# Reshaping a minibinder against a DUF982 domain-containing protein

Our target is a DUF982 domain-containing protein, or possibly one domain of it: MTKNPRFLSPKRVGSYPERELDCQLAIEDVFRTVAEYAEAAGWDEREVARALIELAHNHWSALDAKERMLEEAAGAFVRRPKVH

Our starting design is a minibinder of 93 residues: SKLSSEEVIQKMIERRDELSDLLFGAANGDKDAFNKLMELLKSFADLLSEEDFLYYLINPAIKFIKEGFENGDKQEIKGIRVLILDFLRDAEQ

The predicted pose of the binder on its target:
Amino acid sequence: MTKNPRFLSPKRVGSYPERELDCQLAIEDVFRTVAEYAEAAGWDEREVARALIELAHNHWSALDAKERMLEEAAGAFVRRPKVH
Amino acid sequence: SKLSSEEVIQKMIERRDELSDLLFGAANGDKDAFNKLMELLKSFADLLSEEDFLYYLINPAIKFIKEGFENGDKQEIKGIRVLILDFLRDAEQ
């Protein structure tokens, strides 16, 4: 975890059929390393797996929140009250 | 009396651990944590001029945290917590 790993990049810009699987393959080794380190520190395997699921879900929710917050901010800016 | 976005962001970074704990508490339904969180976020917004982009980012965060807490939507608040902490980490670099 103190290392900055280099990941394989997408094969091309934009969408392509295998892109989702390629992303999973690109990060799989680092994912296994995180789980292995957590288990070595004493966390149970299922406990670690549950934590990783929860962390991924929280990150997904952050992406959703970012989109909604930016939409709200843009709307509020356009509808700013005029000052006399 | 008004501060720049950068100055307010630095104040938020200084209180990052407090923000993290209050967001976590609010996500888990802790009313005292929620009230303190709303007060703290409003205090940051009050330091900004209404022309500042950060003012228009903090206000939706306050709105959505309040809605999430009122609806018992823990995931909403957990997502906003990650977003805020990621923002502060990126700004610190």

Let's get our bearings. The site is a helical stretch of the target from E54 to F77, followed by a loop carrying R80. It begins with polar residues, passes through M69, flanked by the charged R68 and E72, and continues into alanines and F77. The binder meets it with helices 3 and 4.

Every structure and every effect on binding here is computed, and none is measured. Each mutant is made from the best design so far and compared with it.

## The surface around target M69

We begin with P60N, replacing a proline in binder helix 3 that rests against target M69 and E72. With this change, the complex is predicted to form about as readily. The asparagine still touches E72 and hydrogen bonds to the backbone of M69, while binder A61 loses that methionine. Gains and losses may cancel, and we keep the starting design.

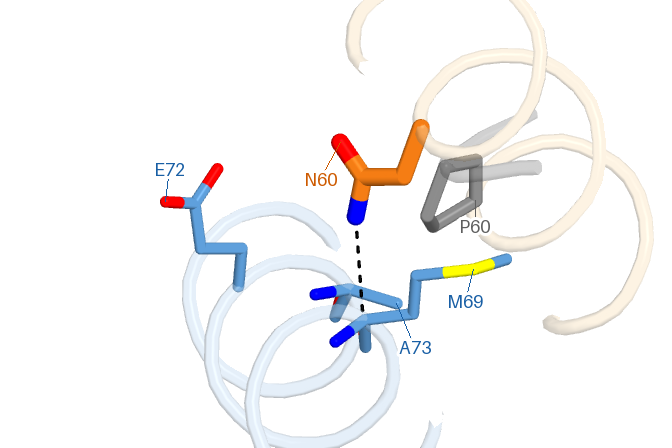
P60N beside target M69, E72 and A73, with the old side chain gray, the new one orange and the target's residues blue. Dashes in these pictures mark polar contacts in a single prediction; the text follows the consensus of the predictions, so the two can differ.

One turn back, L57R replaces a leucine that grazes target M69, L70 and A73. Here the predicted affinity slips. Arginine only brushes M69, and binder Y56 stops packing against target R80. A charge probably suits this nonpolar patch poorly.

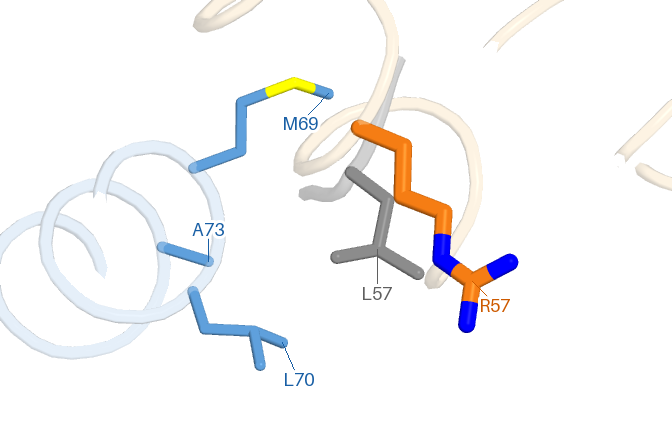
L57R with target M69, L70 and A73.

Now take L57I, K63L and L83I together. Besides that same leucine, they replace a lysine salt-bridged to target E72 and a helix 4 leucine lying on target A65, K66 and M69. The combination is expected to weaken binding. Binder I57 remains marginal, L63 leaves the target, and I83 adds target A62. The lost salt bridge or the branched isoleucines could be responsible, but we cannot separate them.

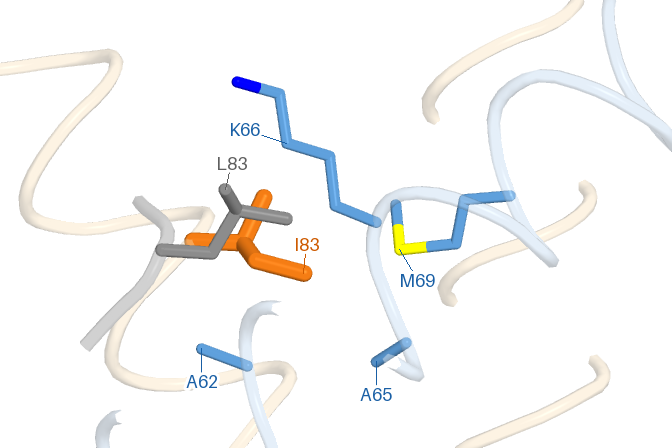
L83I with target A62, A65, K66 and M69.

Next come E51D, Y56H and P60A. Binder E51, in a loop, just reaches target R80; Y56 lies against target A76, F77 and R80, hydrogen bonding to the arginine; P60 touches target M69 and E72. Computationally, this mutant binds better, and it becomes the best design so far.

Binder D51 now forms a salt bridge with R80, H56 covers target A73, A76 and F77, and A60 keeps the proline's partners. Binder F53 also gains target A74, and binder I80 gains M69. Smaller side chains and the removal of a helical proline may let the binder settle closer, though no single change can take the credit.

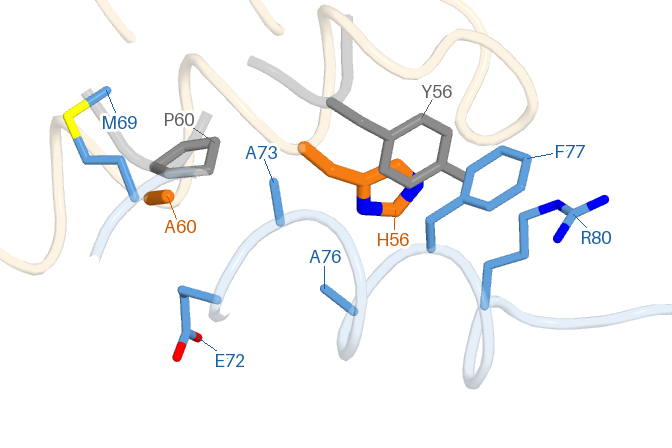
Y56H and P60A with target M69, E72, A73, A76, F77 and R80.

## The target helix and its charged edges

Carrying those three changes forward, we try K63Q, at the lysine paired with target E72. The complex is predicted to form about as readily, so we keep lysine. Glutamine hardly reaches E72, which suggests that this salt bridge contributes little.

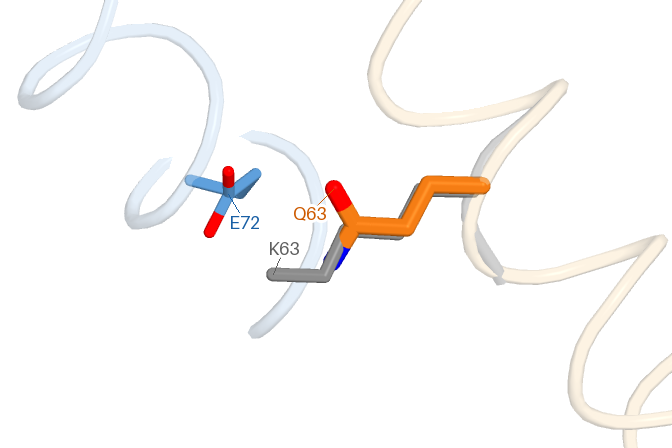
K63Q with target E72.

Consider L57K, E76D and K78E. Binder L57 now rests on target A73, while in helix 4, E76 pairs with target R68, and K78 pairs with target E54 and touches N58. Where these changes are made, modelled affinity falls steeply. Both salt bridges disappear, and binder K57 only skims target M69 and A73. Plausibly the costs add up: a charge on a nonpolar patch, and an acid placed near target E54.

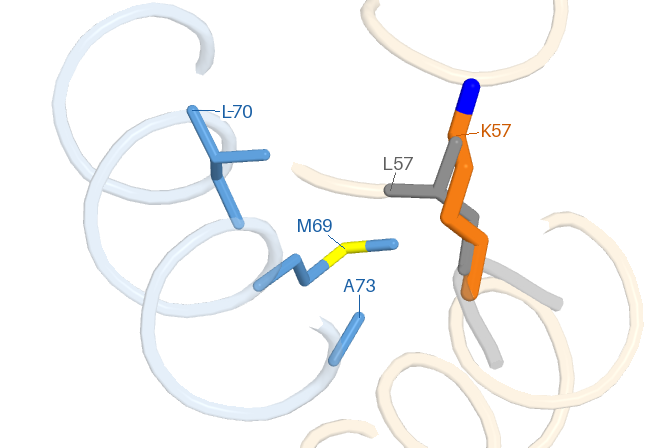
L57K with target M69, L70 and A73.

The next mutant combines F53G, E76H and I80M. Binder F53, in helix 3, covers target A73, A74 and F77; E76 pairs with target R68; I80, in helix 4, touches target M69. These changes are expected to weaken binding greatly. Binder M80 retains M69, but G53 and H76 hold no lasting contact, and H56 loses its packing too. Removing the phenyl ring probably unseats this end of helix 3.

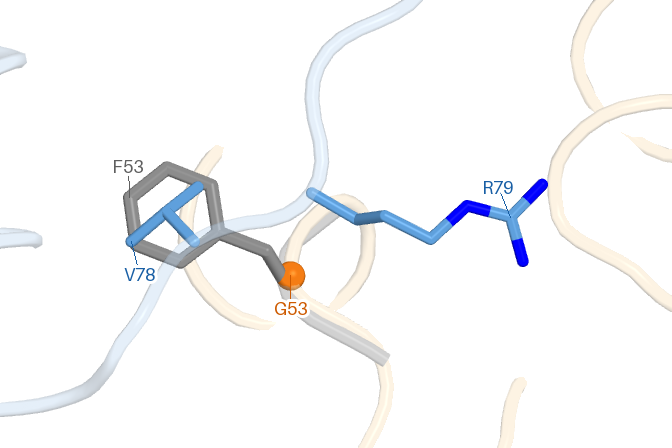
F53G, with the old binder laid onto the new pose and target V78 and R79 drawn.

What about L83Y alone, at the leucine lying on target A65, K66 and M69? In the calculation, this mutant binds more favorably and becomes the best design so far. Tyrosine keeps the same partners, and the gains appear on helix 3: binder F53 reaches target L70, and L57 settles against target M69 and L70. The larger ring may help both helices seat around this hydrophobic patch.

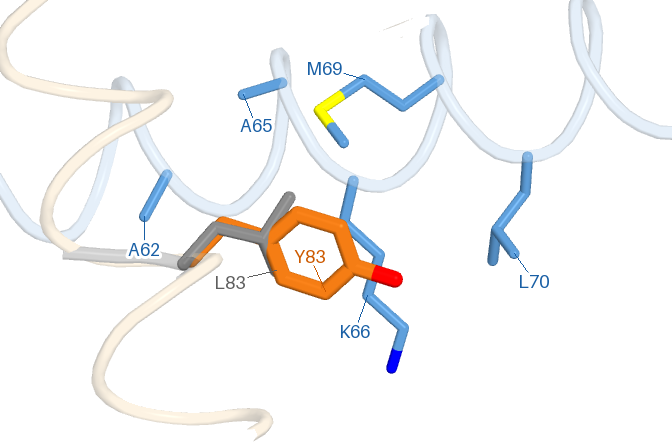
L83Y with target A62, A65, K66, M69 and L70.

## The two ends of the site

With Y83 in place, we make K63N, Q75N and E76Q. Binder K63 and E76 pair with target E72 and R68, while Q75, in helix 4, touches target H57 and hydrogen bonds to N58 and S61. The complex is predicted to form less readily. Binder Q76 manages a hydrogen bond to R68, but both asparagines scarcely meet the target. Since position 63 tolerates losing its salt bridge, the shorter reach at 75 is a reasonable suspect.

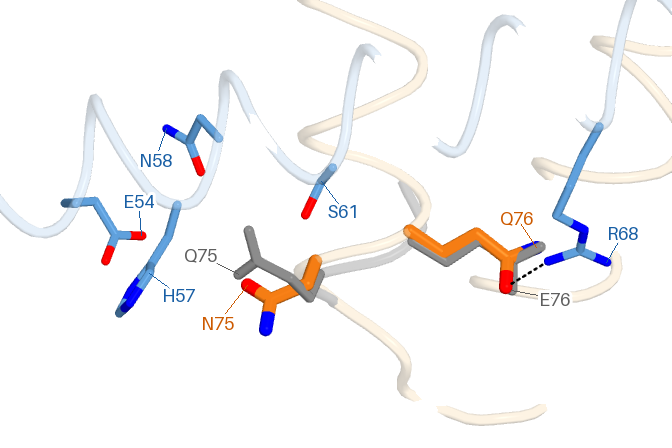
Q75N and E76Q with target E54, H57, N58, S61 and R68.

At the opposite end, D51N changes the aspartate paired with target R80. Predicted affinity is essentially preserved, and we stay with aspartate. Asparagine hydrogen bonds to the same arginine, so a neutral polar partner seems sufficient.

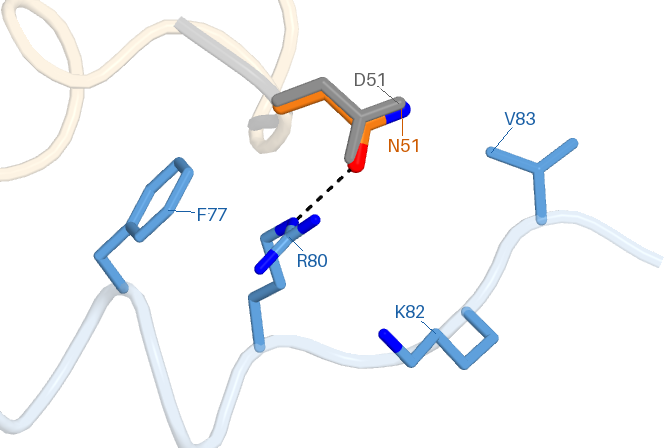
D51N with target F77, R80, K82 and V83.

Nearby are E50S, F53P and L57K. Binder E50, in the loop, brushes target F77, R80 and P81; F53 covers target L70, A73, A74 and F77; L57 lies on target M69, L70 and A73. This set is expected to weaken binding severely. Serine makes no stable contact, proline and lysine only graze the surface, and binder D51 loses its salt bridge. Stripping away two hydrophobic side chains is the likely cause.

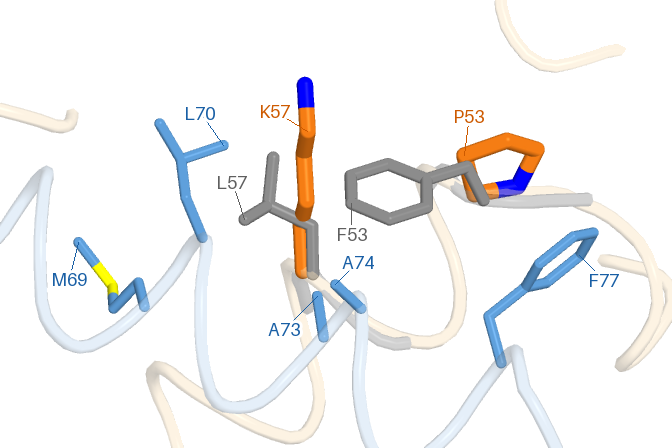
F53P and L57K with target M69, L70, A73, A74 and F77.

## Where binder helices 3 and 4 meet the target

Back in the middle, we try A60M, I80V and Y83E. All three original residues touch target M69, with A60 also on target E72 and Y83 on target A65 and K66. Computationally, this mutant binds far less well than the best design so far. Binder M60 adds target A73, but V80 and E83 both let go of M69, the glutamate keeping only K66. Uncovering the methionine probably matters, and bulk at 60 may add to the cost.

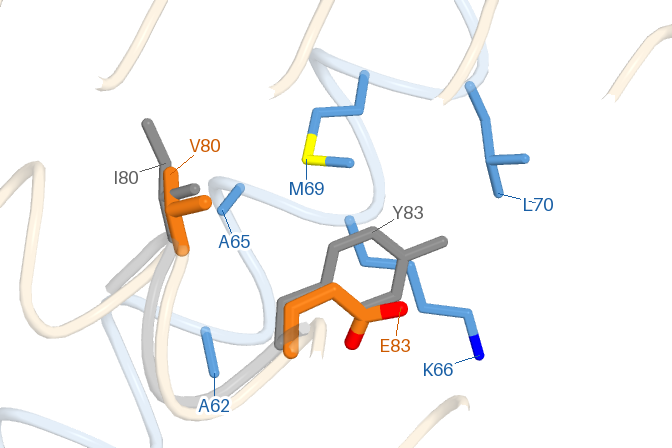
Y83E and I80V with target A62, A65, K66, M69 and L70.

Along helix 3, A60N, A61Y and K63N replace two alanines touching target M69 and the lysine paired with target E72. The complex is predicted to form much less readily. No reliable arrangement of the two proteins emerges, so contacts cannot explain why. Asparagine at 60 is tolerated in the starting design, which makes crowding by binder Y61 a reasonable guess, but only a guess.

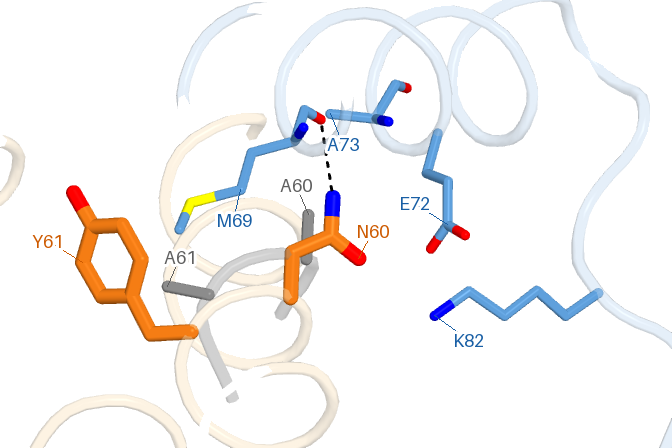
A60N and A61Y with target M69, E72, A73 and K82.

On helix 4, we make Q75M, K78R and Y83E. Binder Q75 hydrogen bonds to target N58 and S61, K78 pairs with target E54, and Y83 covers target A65, K66 and M69. Modelled affinity drops. Arginine preserves the salt bridge, but methionine packs without the hydrogen bonds, and glutamate gives up A65. Binder F53 loses target L70, and L57 and I80 lose M69, suggesting a looser hydrophobic center.

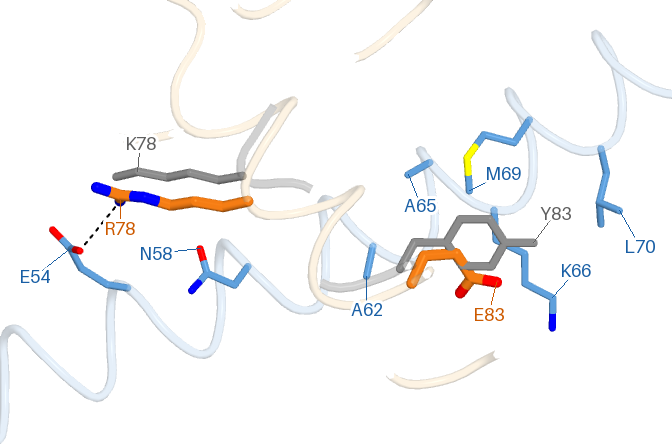
Y83E and K78R with target E54, N58, A62, A65, K66, M69 and L70.

Now S1H, F64L and E76V. Binder S1 has no regular partner, F64 in helix 3 lies across target R68, M69 and E72, and E76 pairs with R68. These changes are expected to leave binding about as it is, and we do not adopt them. Histidine stays off the target, leucine retains R68 and M69, and valine scarcely reaches R68. Apparently this salt bridge is dispensable too, and another hydrophobic residue can serve at 64.

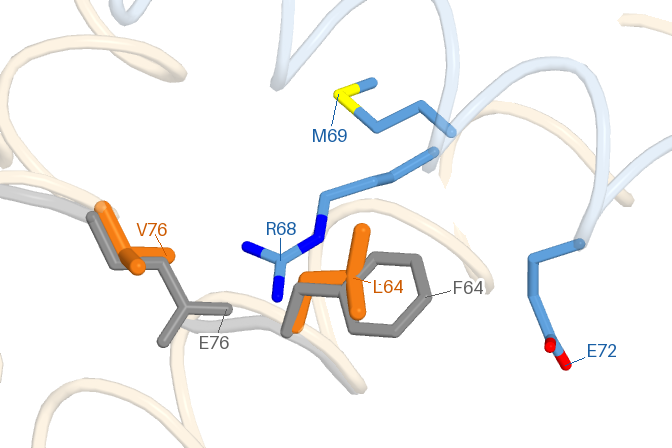
F64L and E76V with target R68, M69 and E72.

Compare F53T, F64D and E76Q, which revisit positions 64 and 76 and also replace the ring spanning target L70, A73, A74 and F77. Computed binding is far poorer than for the best design so far. Binder T53 keeps only F77, and Q76 merely brushes target R68. Binder D64 gains a salt bridge to R68 and still touches target M69, but a new charge pair seemingly cannot make up for two lost rings.

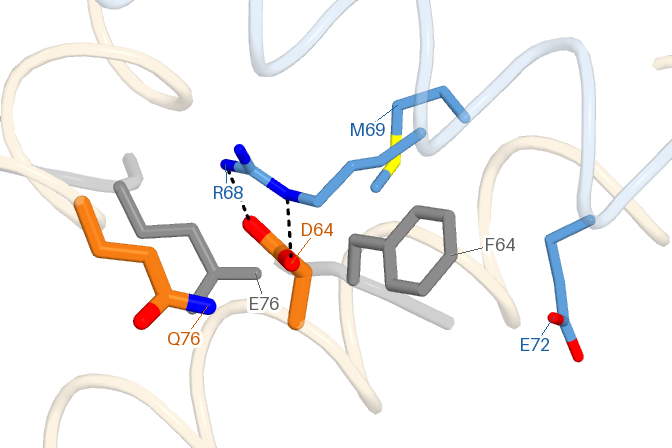
F64D and E76Q with target R68, M69 and E72.

With L57I, K63A and K78Q, we alter the leucine on target M69, L70 and A73, and the lysines paired with target E72 and E54. The complex is predicted to form less readily. Isoleucine loses M69, alanine makes no firm contact, and glutamine keeps only target N58. Given the tolerance at 63, the changed shape at 57 or the missing charge at 78 seems the likelier cause.

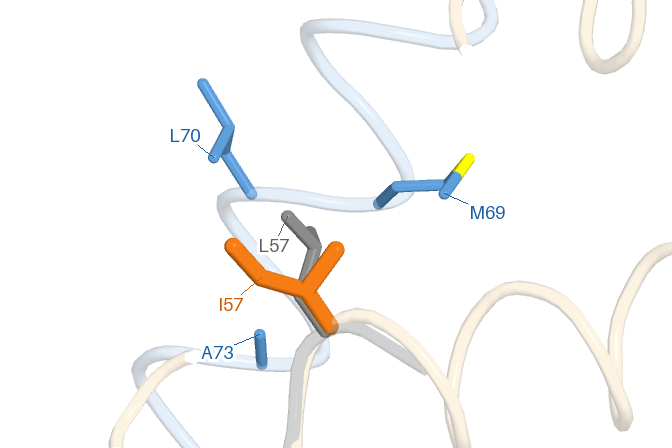
L57I with target M69, L70 and A73.

Then there is A60Y, at the alanine against target M69 and E72. Where this change is made, predicted affinity declines. Tyrosine lies on target E72, A73 and A76 but leaves M69, while binder K63 loses E72 and Y83 loses target A65. The ring probably takes more room than this position offers.

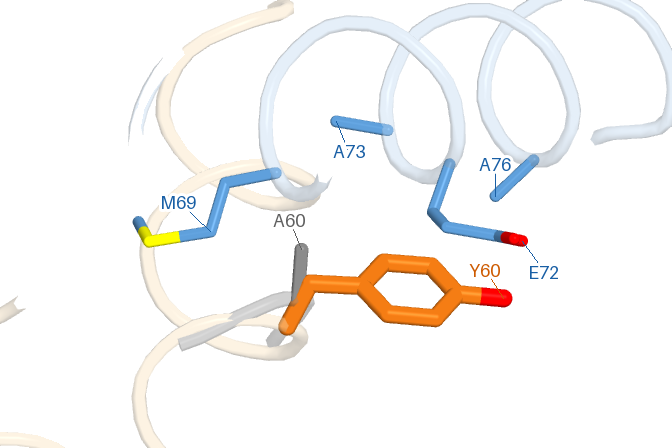
A60Y with target M69, E72, A73 and A76.

## The interface as a whole

The best design overall carries E51D, Y56H, P60A and L83Y. It is predicted to bind far better than the start, with a confidently modelled interface.

Here is its sequence: SKLSSEEVIQKMIERRDELSDLLFGAANGDKDAFNKLMELLKSFADLLSEDDFLYHLINAAIKFIKEGFENGDKQEIKGIRVYILDFLRDAEQ

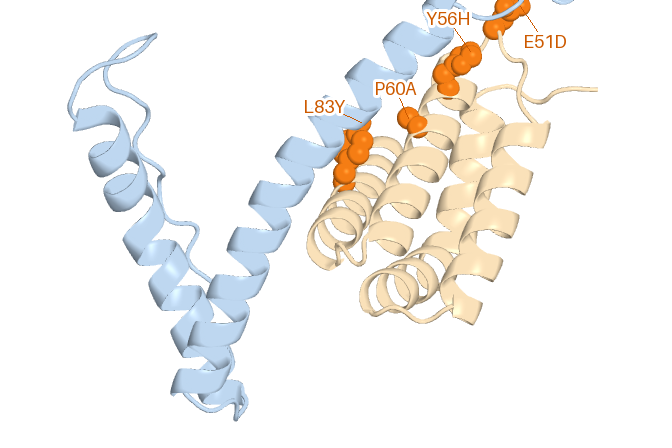
The final complex, with the target pale blue, the binder pale orange and side chains that differ from the start as orange spheres.

So what does this target want? The predictions favor hydrophobic cover over its M69, L70, A73 and F77. On the binder, that means phenylalanine at 53, leucine at 57, phenylalanine or leucine at 64, isoleucine at 80 and tyrosine at 83, the one improvement traced to a single change. Histidine at 56 and small residues at 60 and 61 fit alongside them.

At the edges, the predictions lean toward keeping binder Q75 and K78 facing target E54, N58 and S61, although neither is tested alone. They accept aspartate or asparagine at 51, and tolerate losing the salt bridge at either 63 or 76. What they disfavor is positive charge at 57, a bulky ring at 60 and, judging from combined changes, a small residue at 53 or an acid at 64 or 83.